The most distinctive feature of this site is an arginine in a loop near the end of the target's chain: a long, positively charged side chain that invites a negative partner. The target is a short-chain dehydrogenase, from a family of enzymes that use nicotinamide cofactors to oxidise or reduce small molecules. The binder is a nanobody, a single antibody domain that grips mainly through three loops, CDR1, CDR2 and CDR3. Everything here, structures and outcomes alike, is computed; no measurement shows whether any of these proteins bind.

Target sequence: MKSDARTALVTGANRGLGLETARELARRDWAVMLTARDEKLGTAAAEGIPGARFRRLDVCAPASIAALAGSLREEGQRLDLLVNSAGISMDGFDERVTRGTLDTNFYGPLRLTEALLPLIRDGGTIVMVSSGLGELSILSPALRKRFSDPNLTQGGLLEMVESFVDAVRRGRHSQEGWPTSAYGVSKAALNALVRIMAPRLAARSVKINSVCPGWVRTDMGGQGAPRSLGEGAASILWAALLEEGPTGGFFRDGKPIPW

Starting nanobody: QVKLEESGGGLVQAGRSLRLSCAASEHLFSSYAMGWFRQAPGKERESVAVINAGDGGTSYADSVKGRFTISRDNAKKTLYLQMNSLKPEDTAVYYCAAQDSNNPDAASWGQGTQVTVSS

The two are predicted to dock like this:
Amino acid sequence: MKSDARTALVTGANRGLGLETARELARRDWAVMLTARDEKLGTAAAEGIPGARFRRLDVCAPASIAALAGSLREEGQRLDLLVNSAGISMDGFDERVTRGTLDTNFYGPLRLTEALLPLIRDGGTIVMVSSGLGELSILSPALRKRFSDPNLTQGGLLEMVESFVDAVRRGRHSQEGWPTSAYGVSKAALNALVRIMAPRLAARSVKINSVCPGWVRTDMGGQGAPRSLGEGAASILWAALLEEGPTGGFFRDGKPIPW
Amino acid sequence: QVKLEESGGGLVQAGRSLRLSCAASEHLFSSYAMGWFRQAPGKERESVAVINAGDGGTSYADSVKGRFTISRDNAKKTLYLQMNSLKPEDTAVYYCAAQDSNNPDAASWGQGTQVTVSS
């Protein structure tokens, strides 16, 4: 156990599951970097959490990622935990929606994780906030086999993700085995990335896992969705706070779930 | 997008059983996380049972665990709630809901079916 507080970086943390995760880590005496694209909302969120500090980050912007990583390196700042919680959904379904969804939900976590990996301490943890909507069963049998292939490389995964965007552009995604869900495909790709990265990180004892937070209530107007933000964040925190145990898995409520 | 229609509610004596059905309009039924929710008068709507997209994993409220079973039949595009050993506190309007496949924060809801359990 280090004598200094453990340090976490949480993306998309100005609201929703990211904010709740940041709050819960801070309650547990973690030093939390609360990151978000919107500076005003992120600053306000961090001011509401003792022990949190705001850092601006747009996961869709490589320059923003590079600026953050460079700043942390210059400060000598290391990380014990990275929580990739930033995510979006977009109305409609076309090439633009598909690209935008993948940029935030898949490419953003990929690029950020790779940029921050030199700053993550050995024995550290990476959590990818995914979704049950990205389970392999949303894909045709052929695509499911390709996504779950133990020999799938990161390059192969990127090719498949780009072929999805191209299939949507051509109006042929269904015929090629893809669901009409940019969100679902983005989370299936994020899950595949976890499977690919886990063995690569094993030499450093860095854990990487996907978490489904469940069906979380986002409308406070009384629709009664099954989970509060606190319940959803508890699934994220379980993976974030692992001392031992799994890497390269997909979990909900501290239990493995099918890919 | 998806349209949901509940049926099977009614008046039932405590200790008896009732089966709710929810018919869905969408062909790709299994691609949705779906659930049963209930709302008693003057109370907030609460989750009763959920079946997850794809894998079909289920979860239940503590108050119904062991008594209620959620299931779905993809061929009939129907979600079910089997309610055994009914108690007066199970009295509520029961709603079927499907999580939006593109927006995890959105859901489609049915109109509701009343279940009244008499002592």
């Amino acid at each position: 156990m280090k004598s200094d507080a453990r340090t976490a970086l949480v993306t998309g943390a100005n609201r929703g599951l990211g904010l709740e995760t940041a709050r819960e880590l801070a309650r547990r005496d973690w030093a939390v970097m609360l990151t978000a694209r919107d500076e005003k909302l992120g600053t306000a969120a961090a001011e509401g959490i003792p022990g949190a500090r705001f850092r601006r980050l747009d996961v869709c912007a490589p320059a923003s990622i590079a600026a953050l990583a460079g700043s942390l390196r210059e400060e000598g700042q290391r990380l014990d935990l990275l929580v990739n919680s930033a995510g979006i959904s977009m109305d409609g379904f076309d090439e633009r929606v598909t690209r935008g969804t993948l940029d935030t939900n898949f490419y953003g976590p990929l690029r950020l994780t790779e940029a921050l990996l030199p700053l993550i301490r050995d024995g550290g943890t990476i959590v990818m906030v995914s979704s049950g909507l990205g389970e392999l069963s949303i894909l045709s049998p052929a695509l499911r086999k390709r996504f779950s292939d133990p020999n799938l490389t990161q390059g192969g995964l990127l090719e498949m993700v780009e072929s999805f965007v191209d299939a949507v552009r051509r109006g042929r995604h269904s015929q090629e085995g893809w669901p009409t869900s940019a969100y679902g495909v983005s989370k299936a790709a994020l899950n595949a990335l976890v499977r690919i990265m886990a063995p690569r990180l094993a030499a450093r004892s860095v854990k990487i896992n996907s978490v489904c937070p469940g069906w979380v209530r986002t409308d406070m107007g009384g629709q009664g969705a099954p989970r509060s933000l606190g319940e959803g964040a508890a699934s994220i925190l379980w993976a974030a706070l692992l001392e031992e145990g799994p890497t390269g898995g997909f979990f909900r409520d501290g239990k493995p779930i099918p890919w | 997008q998806v349209k949901l229609e509940e049926s099977g509610g009614g008046l039932v004596q405590a200790g008896r059983s009732l089966r709710l059905s929810c018919a869905a309009s969408e062909h790709l039924f299994s691609s949705y996380a779906m659930g049963w929710f209930r709302q008693a008068p003057g109370k907030e709507r609460e989750s009763v049972a959920v079946i997850n997209a794809g894998d079909g994993g289920t979860s239940y409220a503590d108050s119904v665990k062991g008594r209620f079973t959620i299931s779905r039949d993809n061929a009939k595009k129907t979600l079910y709630l089997q309610m055994n050993s009914l108690k007066p506190e199970d009295t509520a309007v029961y709603y079927c809901a499907a999580q939006d496949s593109n927006n995890p924060d959105a859901a489609s809801w049915g109109q509701g079916t009343q279940v009244t359990v008499s002592s």

Residues are numbered sequentially along each chain, not by an antibody scheme. The arginine is the target's Arg252, and the binder's Asp55, in CDR2, forms a salt bridge with it. Nearby, the binder's Phe37 and Val50 lie against the target's Trp215 and Pro226 region, while CDR3 reaches the target's Ser89, Ser181 and Tyr183. The starting design is the first "current lead"; each mutant is compared with the lead of its moment.

## Mutant 1: S31R, A33D, D55S

It would seem that S31R, A33D and D55S together leave predicted affinity for the target lower, so the current lead stays. In CDR1, the binder's Ser31 and Ala33 only graze the target's Leu133 and Trp215. Asp55 matters more, with its salt bridge to the target's Arg252. The mutant has no reliable modelled pose, but serine carries no charge to offer that arginine, which may be part of the problem.

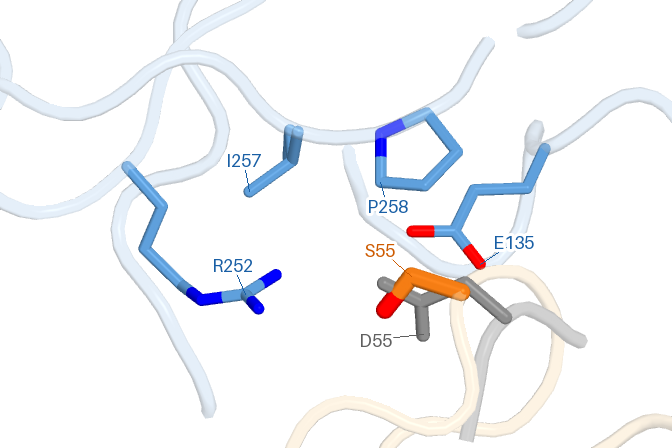
D55S laid onto the earlier design's pose, near the target's Arg252 and Pro258, with the old side chain gray, the new one orange and the target's residues blue. Each close-up shows one of several predicted models, with close polar atoms joined by dashes; the discussion ignores those that don't recur across predictions.

## Mutant 2: G54L, D55I

Versus the current lead, the G54L and D55I pair is predicted to bind worse, and it is not carried forward. Both positions are in CDR2. The binder's Gly54 sits at the edge of contact with the target's Glu135, and Asp55 pairs with Arg252. Isoleucine is greasy and uncharged, so losing the charge pairing is a plausible cause, though the two substitutions can't be separated.

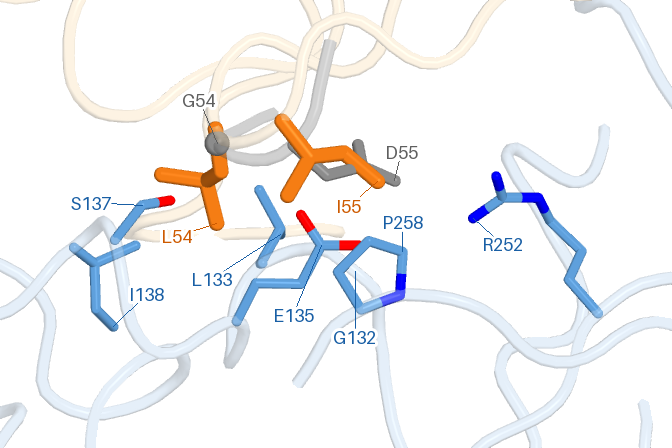
G54L and D55I laid onto the earlier design's pose, near the target's Glu135 and Arg252.

## Mutant 3: G35S, D100N, D105S

Following G35S, D100N and D105S, binding to the target is predicted to be reduced, and the lead is unchanged. The binder's Gly35, in CDR1, and Asp100, in CDR3, have only marginal contact with the target. Asp105, also in CDR3, touches the target's Thr218 and hydrogen-bonds to it through its backbone, which serine also has. The contacts don't explain the drop.

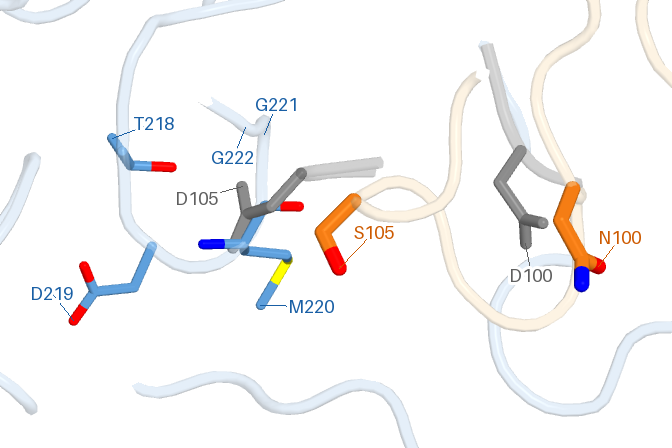
D100N and D105S in CDR3, near the target's Thr218 and Asp219.

## Mutant 4: A53Y, D55M, N103H

If A53Y, D55M and N103H are tested together, they should come out behind the current lead, which remains in place. In CDR2, Ala53 is small and lightly placed near the target's Glu135, while Asp55 holds Arg252. In CDR3, the binder's Asn103 hydrogen-bonds to the target's Ser89. Methionine again removes the charge facing Arg252, a likely but unisolated cost.

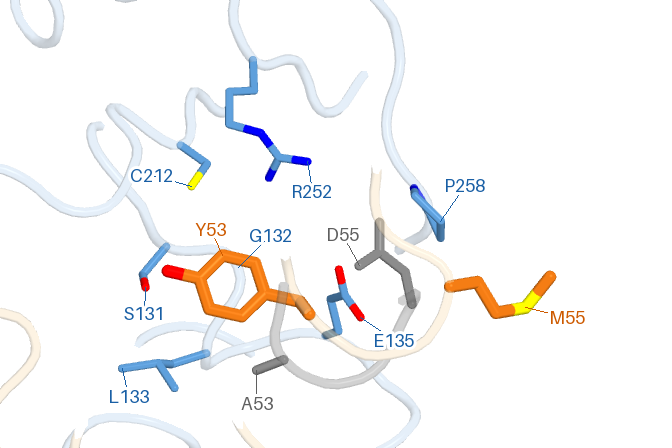
A53Y and D55M in CDR2, near the target's Glu135 and Arg252.

## Mutant 5: P104V

The prediction for P104V, a single substitution, is destabilizing for binding; the lead holds. The binder's Pro104, in CDR3, rests against the target's Tyr183. Valine is also nonpolar, so greasiness alone doesn't account for the result. Proline is the more rigid residue, and the loop may depend on that stiffness.

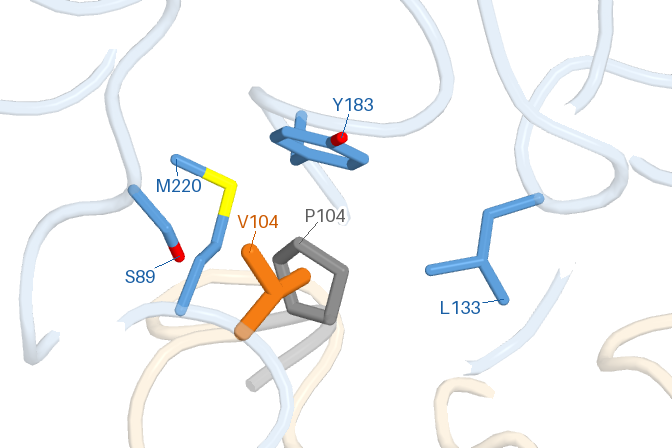
P104V in CDR3, near the target's Tyr183 and Leu133.

## Mutant 6: N52Q, D55E, N102P

It would seem that N52Q, D55E and N102P leave predicted affinity lower, and the lead does not change. In CDR2, the binder's Asn52 and Asp55 both meet the target's Arg252, and glutamate keeps the negative charge on a longer side chain. In CDR3, Asn102 hydrogen-bonds to the target's Ser181. Proline's side chain cannot form such a bond, which may contribute, but three changes arrive at once.

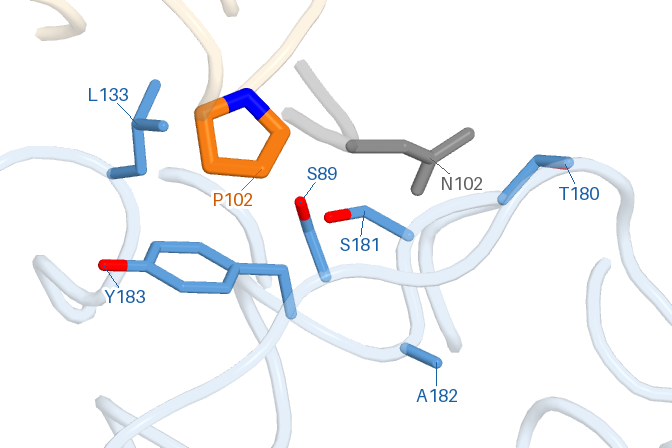
N102P laid onto the earlier design's pose, near the target's Ser181 and Ala182.

## Mutant 7: Q99R

Versus the current lead, Q99R is predicted to bind worse and is set aside. The binder's Gln99, in CDR3, lies against the target's Leu133 and Trp215. Arginine is longer and charged, probably a poor match for these two largely nonpolar neighbours. No trustworthy pose is available to show where it goes.

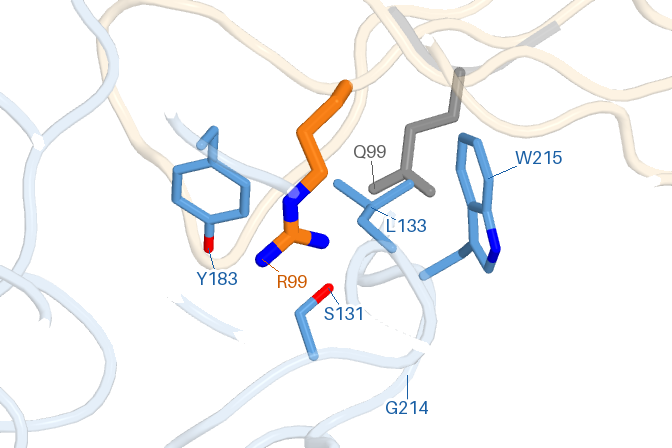
Q99R in CDR3, near the target's Leu133 and Trp215.

## Mutant 8: Y32Q

Following Y32Q, binding to the target is predicted to be enhanced, and this mutant becomes the current lead. The binder's residue 32, in CDR1, has no lasting contact with the target as either tyrosine or glutamine. The one listed change is a loss, between the binder's Phe37 and the target's Gly224. The contacts therefore don't explain the gain.

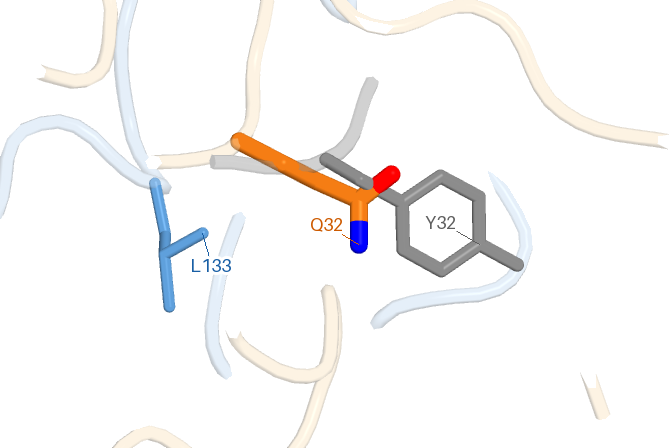
Y32Q in CDR1, near the target's Leu133.

## Mutant 9: Q32H, N52Y, N103F

If Q32H, N52Y and N103F are tested together, they should come out ahead of the current lead, and they are carried forward. The binder's His32 now meets the target's Gly132 and Leu133 and hydrogen-bonds to Glu135. Tyr52 stays against Arg252, and Phe103 gives up a hydrogen bond to Ser89 but spreads over Ser89, Met90 and Asp91. Larger contact surfaces may help; which substitution matters most is unknown.

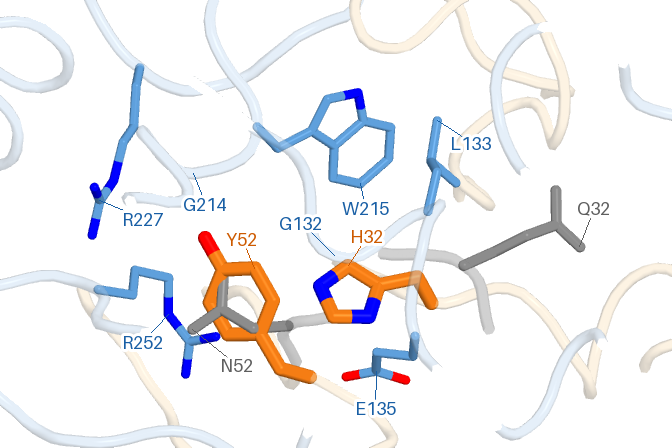
Q32H and N52Y, near the target's Glu135, Trp215 and Arg252.

## Mutant 10: A53G, F103R

The prediction for A53G with F103R is stabilizing for binding, and the pair joins the lead. The binder's Gly53, in CDR2, barely meets the target's Glu135. In CDR3, Arg103 replaces the broad contact of phenylalanine with a salt bridge to the target's Asp91. That pairing of opposite charges is a reasonable explanation, though A53G came with it.

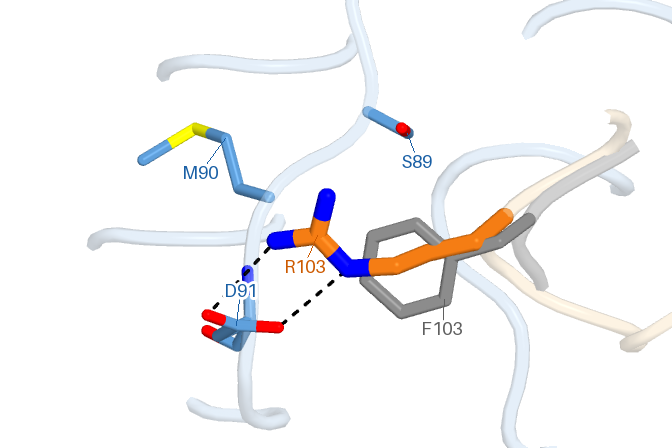
F103R in CDR3, near the target's Ser89, Met90 and Asp91.

## Mutant 11: A106L

It would seem that A106L leaves predicted affinity about where it was, so the current lead is kept. The binder's Ala106, at the end of CDR3, has only a faint contact with the target's Trp215, and leucine has no steady one. Elsewhere, Arg103 gains a hydrogen bond to Ser89 while Asp105 loses one to Thr218. With so little contact at the position, a small effect is unsurprising.

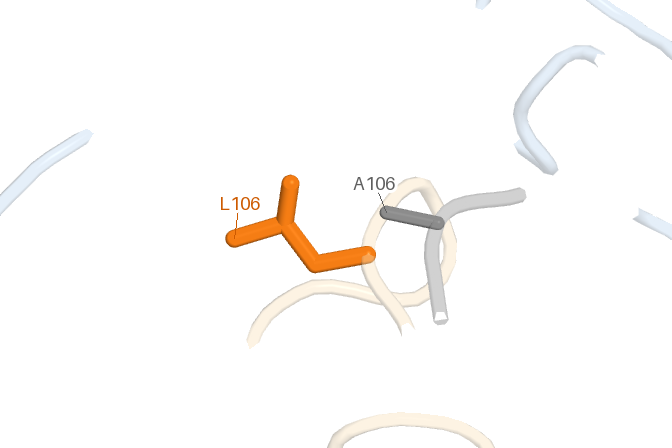
A106L in CDR3, with no target residue close enough to be drawn.

## Mutant 12: P104V

Versus the current lead, P104V is predicted to bind worse, and it is not adopted. This is the earlier substitution on a changed background. The binder's Val104 still touches the target's Tyr183 and adds Leu133, but the backbone hydrogen bond from position 104 to Trp215 is gone. Proline's stiffness again offers a possible reason, since side-chain contact is not what is missing.

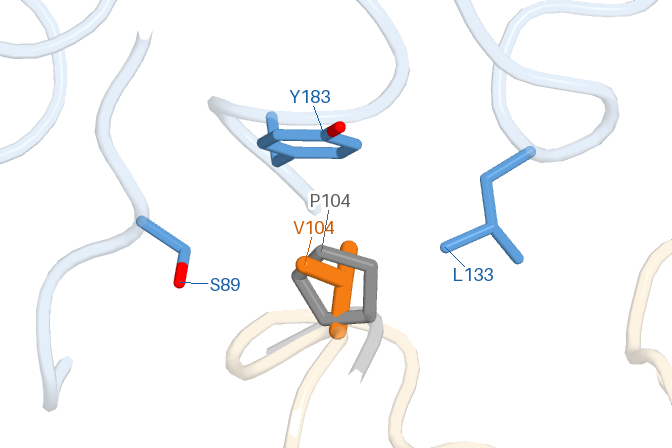
P104V in CDR3, near the target's Ser89, Leu133 and Tyr183.

## Mutant 13: M34K, A98T, A106L

Following M34K, A98T and A106L, binding is predicted to be enhanced, and all three enter the current lead. The binder's residues 34, in CDR1, and 98 and 106, in CDR3, sit at the fringe of the target's Trp215 before and after. The visible gain is elsewhere: Arg103 now touches Ser89 and hydrogen-bonds to it. How the substitutions bring that about isn't clear from the contacts.

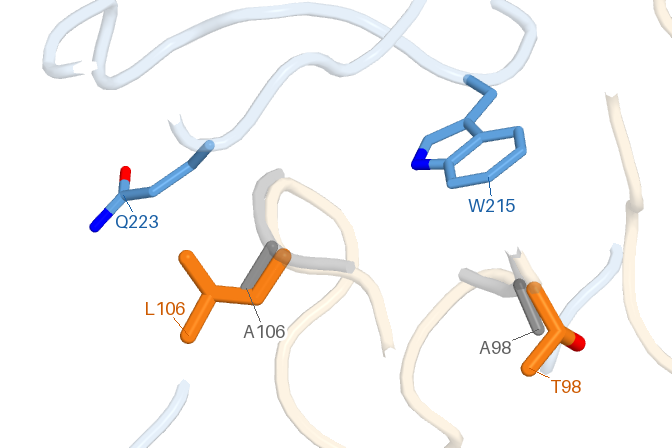
A98T and A106L in CDR3, near the target's Trp215 and Gln223.

## Mutant 14: G35S, Y52F

If G35S and Y52F are tested together, they should come out far behind the current lead, which stands. The binder's Ser35 gains contact with the target's Pro226. Phe52 keeps its place against Gly214 and Arg252, but loses tyrosine's hydrogen bonds to Arg227 and the backbone of Trp215. The missing hydroxyl is a likely contributor, with G35S not ruled out.

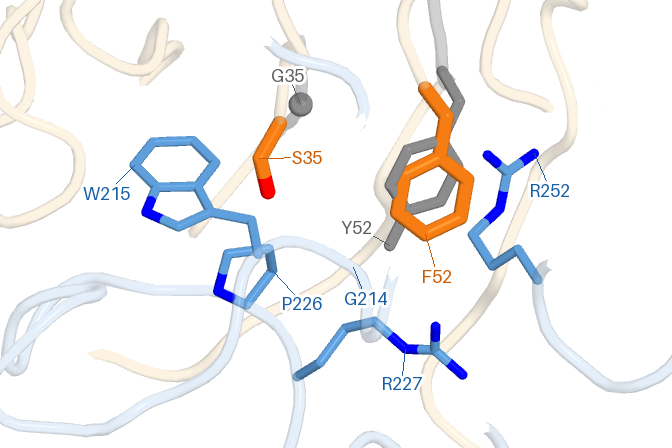
G35S and Y52F, near the target's Trp215, Pro226, Arg227 and Arg252.

## Mutant 15: A33F, R103Q

The prediction for A33F with R103Q is strongly destabilizing for binding, and the lead is retained. The binder's Phe33, in CDR1, covers more of the target, including Gly132 and Trp215. In CDR3, Gln103 still touches Asp91 but, being uncharged, loses the salt bridge. That loss may outweigh the added contact, though the pair can't be split.

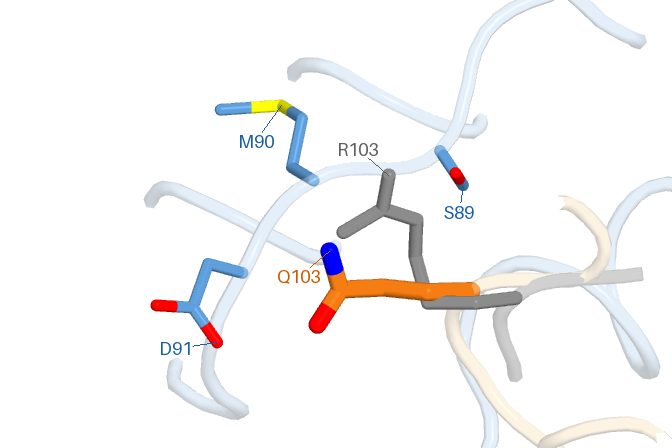
R103Q in CDR3, near the target's Ser89, Met90 and Asp91.

## Mutant 16: H32Q

It would seem that H32Q leaves predicted affinity higher, and this mutant becomes the current lead. The binder's Gln32 has less contact with the target's Leu133 than His32 had. Elsewhere, Leu28 reaches Pro179 and Asn102 hydrogen-bonds to the backbone of Thr180, while Pro104 and Asp105 each lose a hydrogen bond. The benefit may come through these shifts, but the contacts don't settle it.

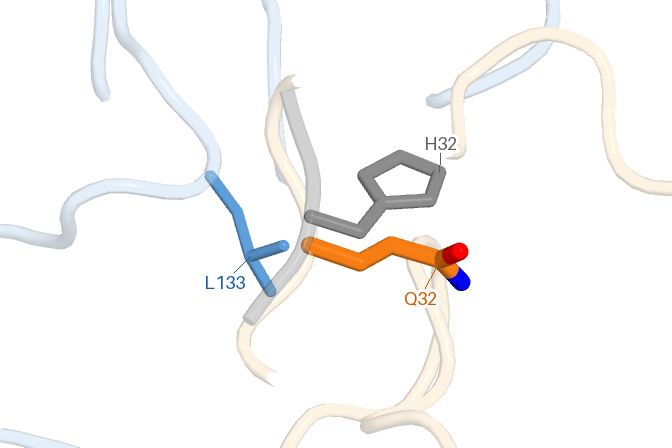
H32Q in CDR1, near the target's Leu133.

## Mutant 17: Y52R

Versus the current lead, Y52R is predicted to bind far worse, and it is not carried forward. The binder's Tyr52 lies against the target's Gly214 and Arg252 and hydrogen-bonds to the backbone of Trp215. Arginine would bring a positive charge close to Arg252, so repulsion is a sensible inference, although the model gives no dependable pose.

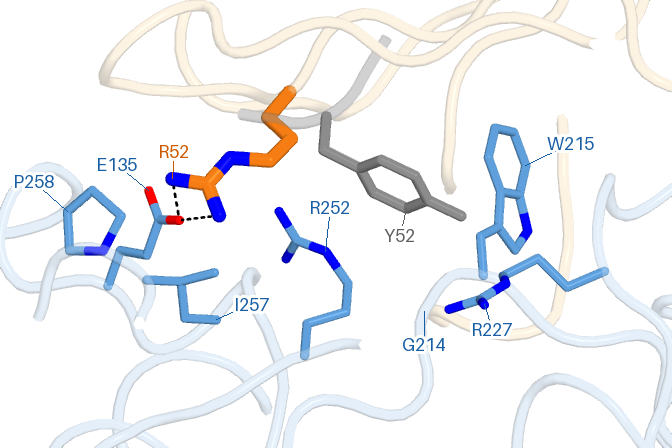
Y52R in CDR2, near the target's Trp215, Arg227 and Arg252.

## What this target wants from a binder

The best design overall is the H32Q mutant, predicted to bind far better than the starting nanobody. It differs from the start by Y32Q, M34K, N52Y, A53G, A98T, N103R and A106L.

Final nanobody: QVKLEESGGGLVQAGRSLRLSCAASEHLFSSQAKGWFRQAPGKERESVAVIYGGDGGTSYADSVKGRFTISRDNAKKTLYLQMNSLKPEDTAVYYCATQDSNRPDLASWGQGTQVTVSS

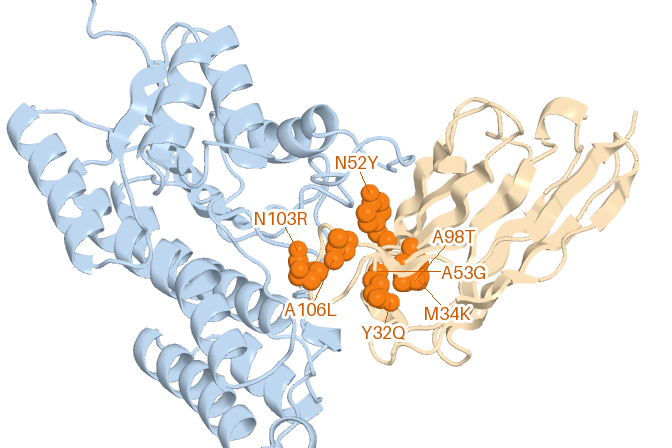
The whole final complex, with the target pale blue, the binder pale orange and the side chains that differ from the start as orange spheres.

The predictions favor matching the target's charges. At position 55, they favor aspartate facing Arg252: every mutant that replaced it fell behind, even with glutamate, though always alongside other changes. At position 103, they favor arginine facing Asp91; it arrived with A53G, and its replacement by glutamine came with A33F, so the evidence is good but not clean.

Position 52 suits tyrosine, which offers both an aromatic ring and a hydroxyl. Arginine there is strongly disfavored on its own, and phenylalanine looks poor, with G35S as a confounder. In CDR3, proline at 104 and glutamine at 99 are worth keeping, since single substitutions to valine and arginine respectively were predicted to weaken binding. Asparagine at 102 supplies hydrogen bonds around Ser181, and proline there is a doubtful choice.

Around Trp215 and Pro226, the binder's Phe37 and Val50 provide nonpolar contact, and small residues at 33 and 35 appear the safer option. Glutamine at 32 is favored by two single substitutions, even without a clear contact to explain it. The broader caution is that more contact isn't automatically better: losing a charge pair or a well-placed hydroxyl may cost more than extra surface returns.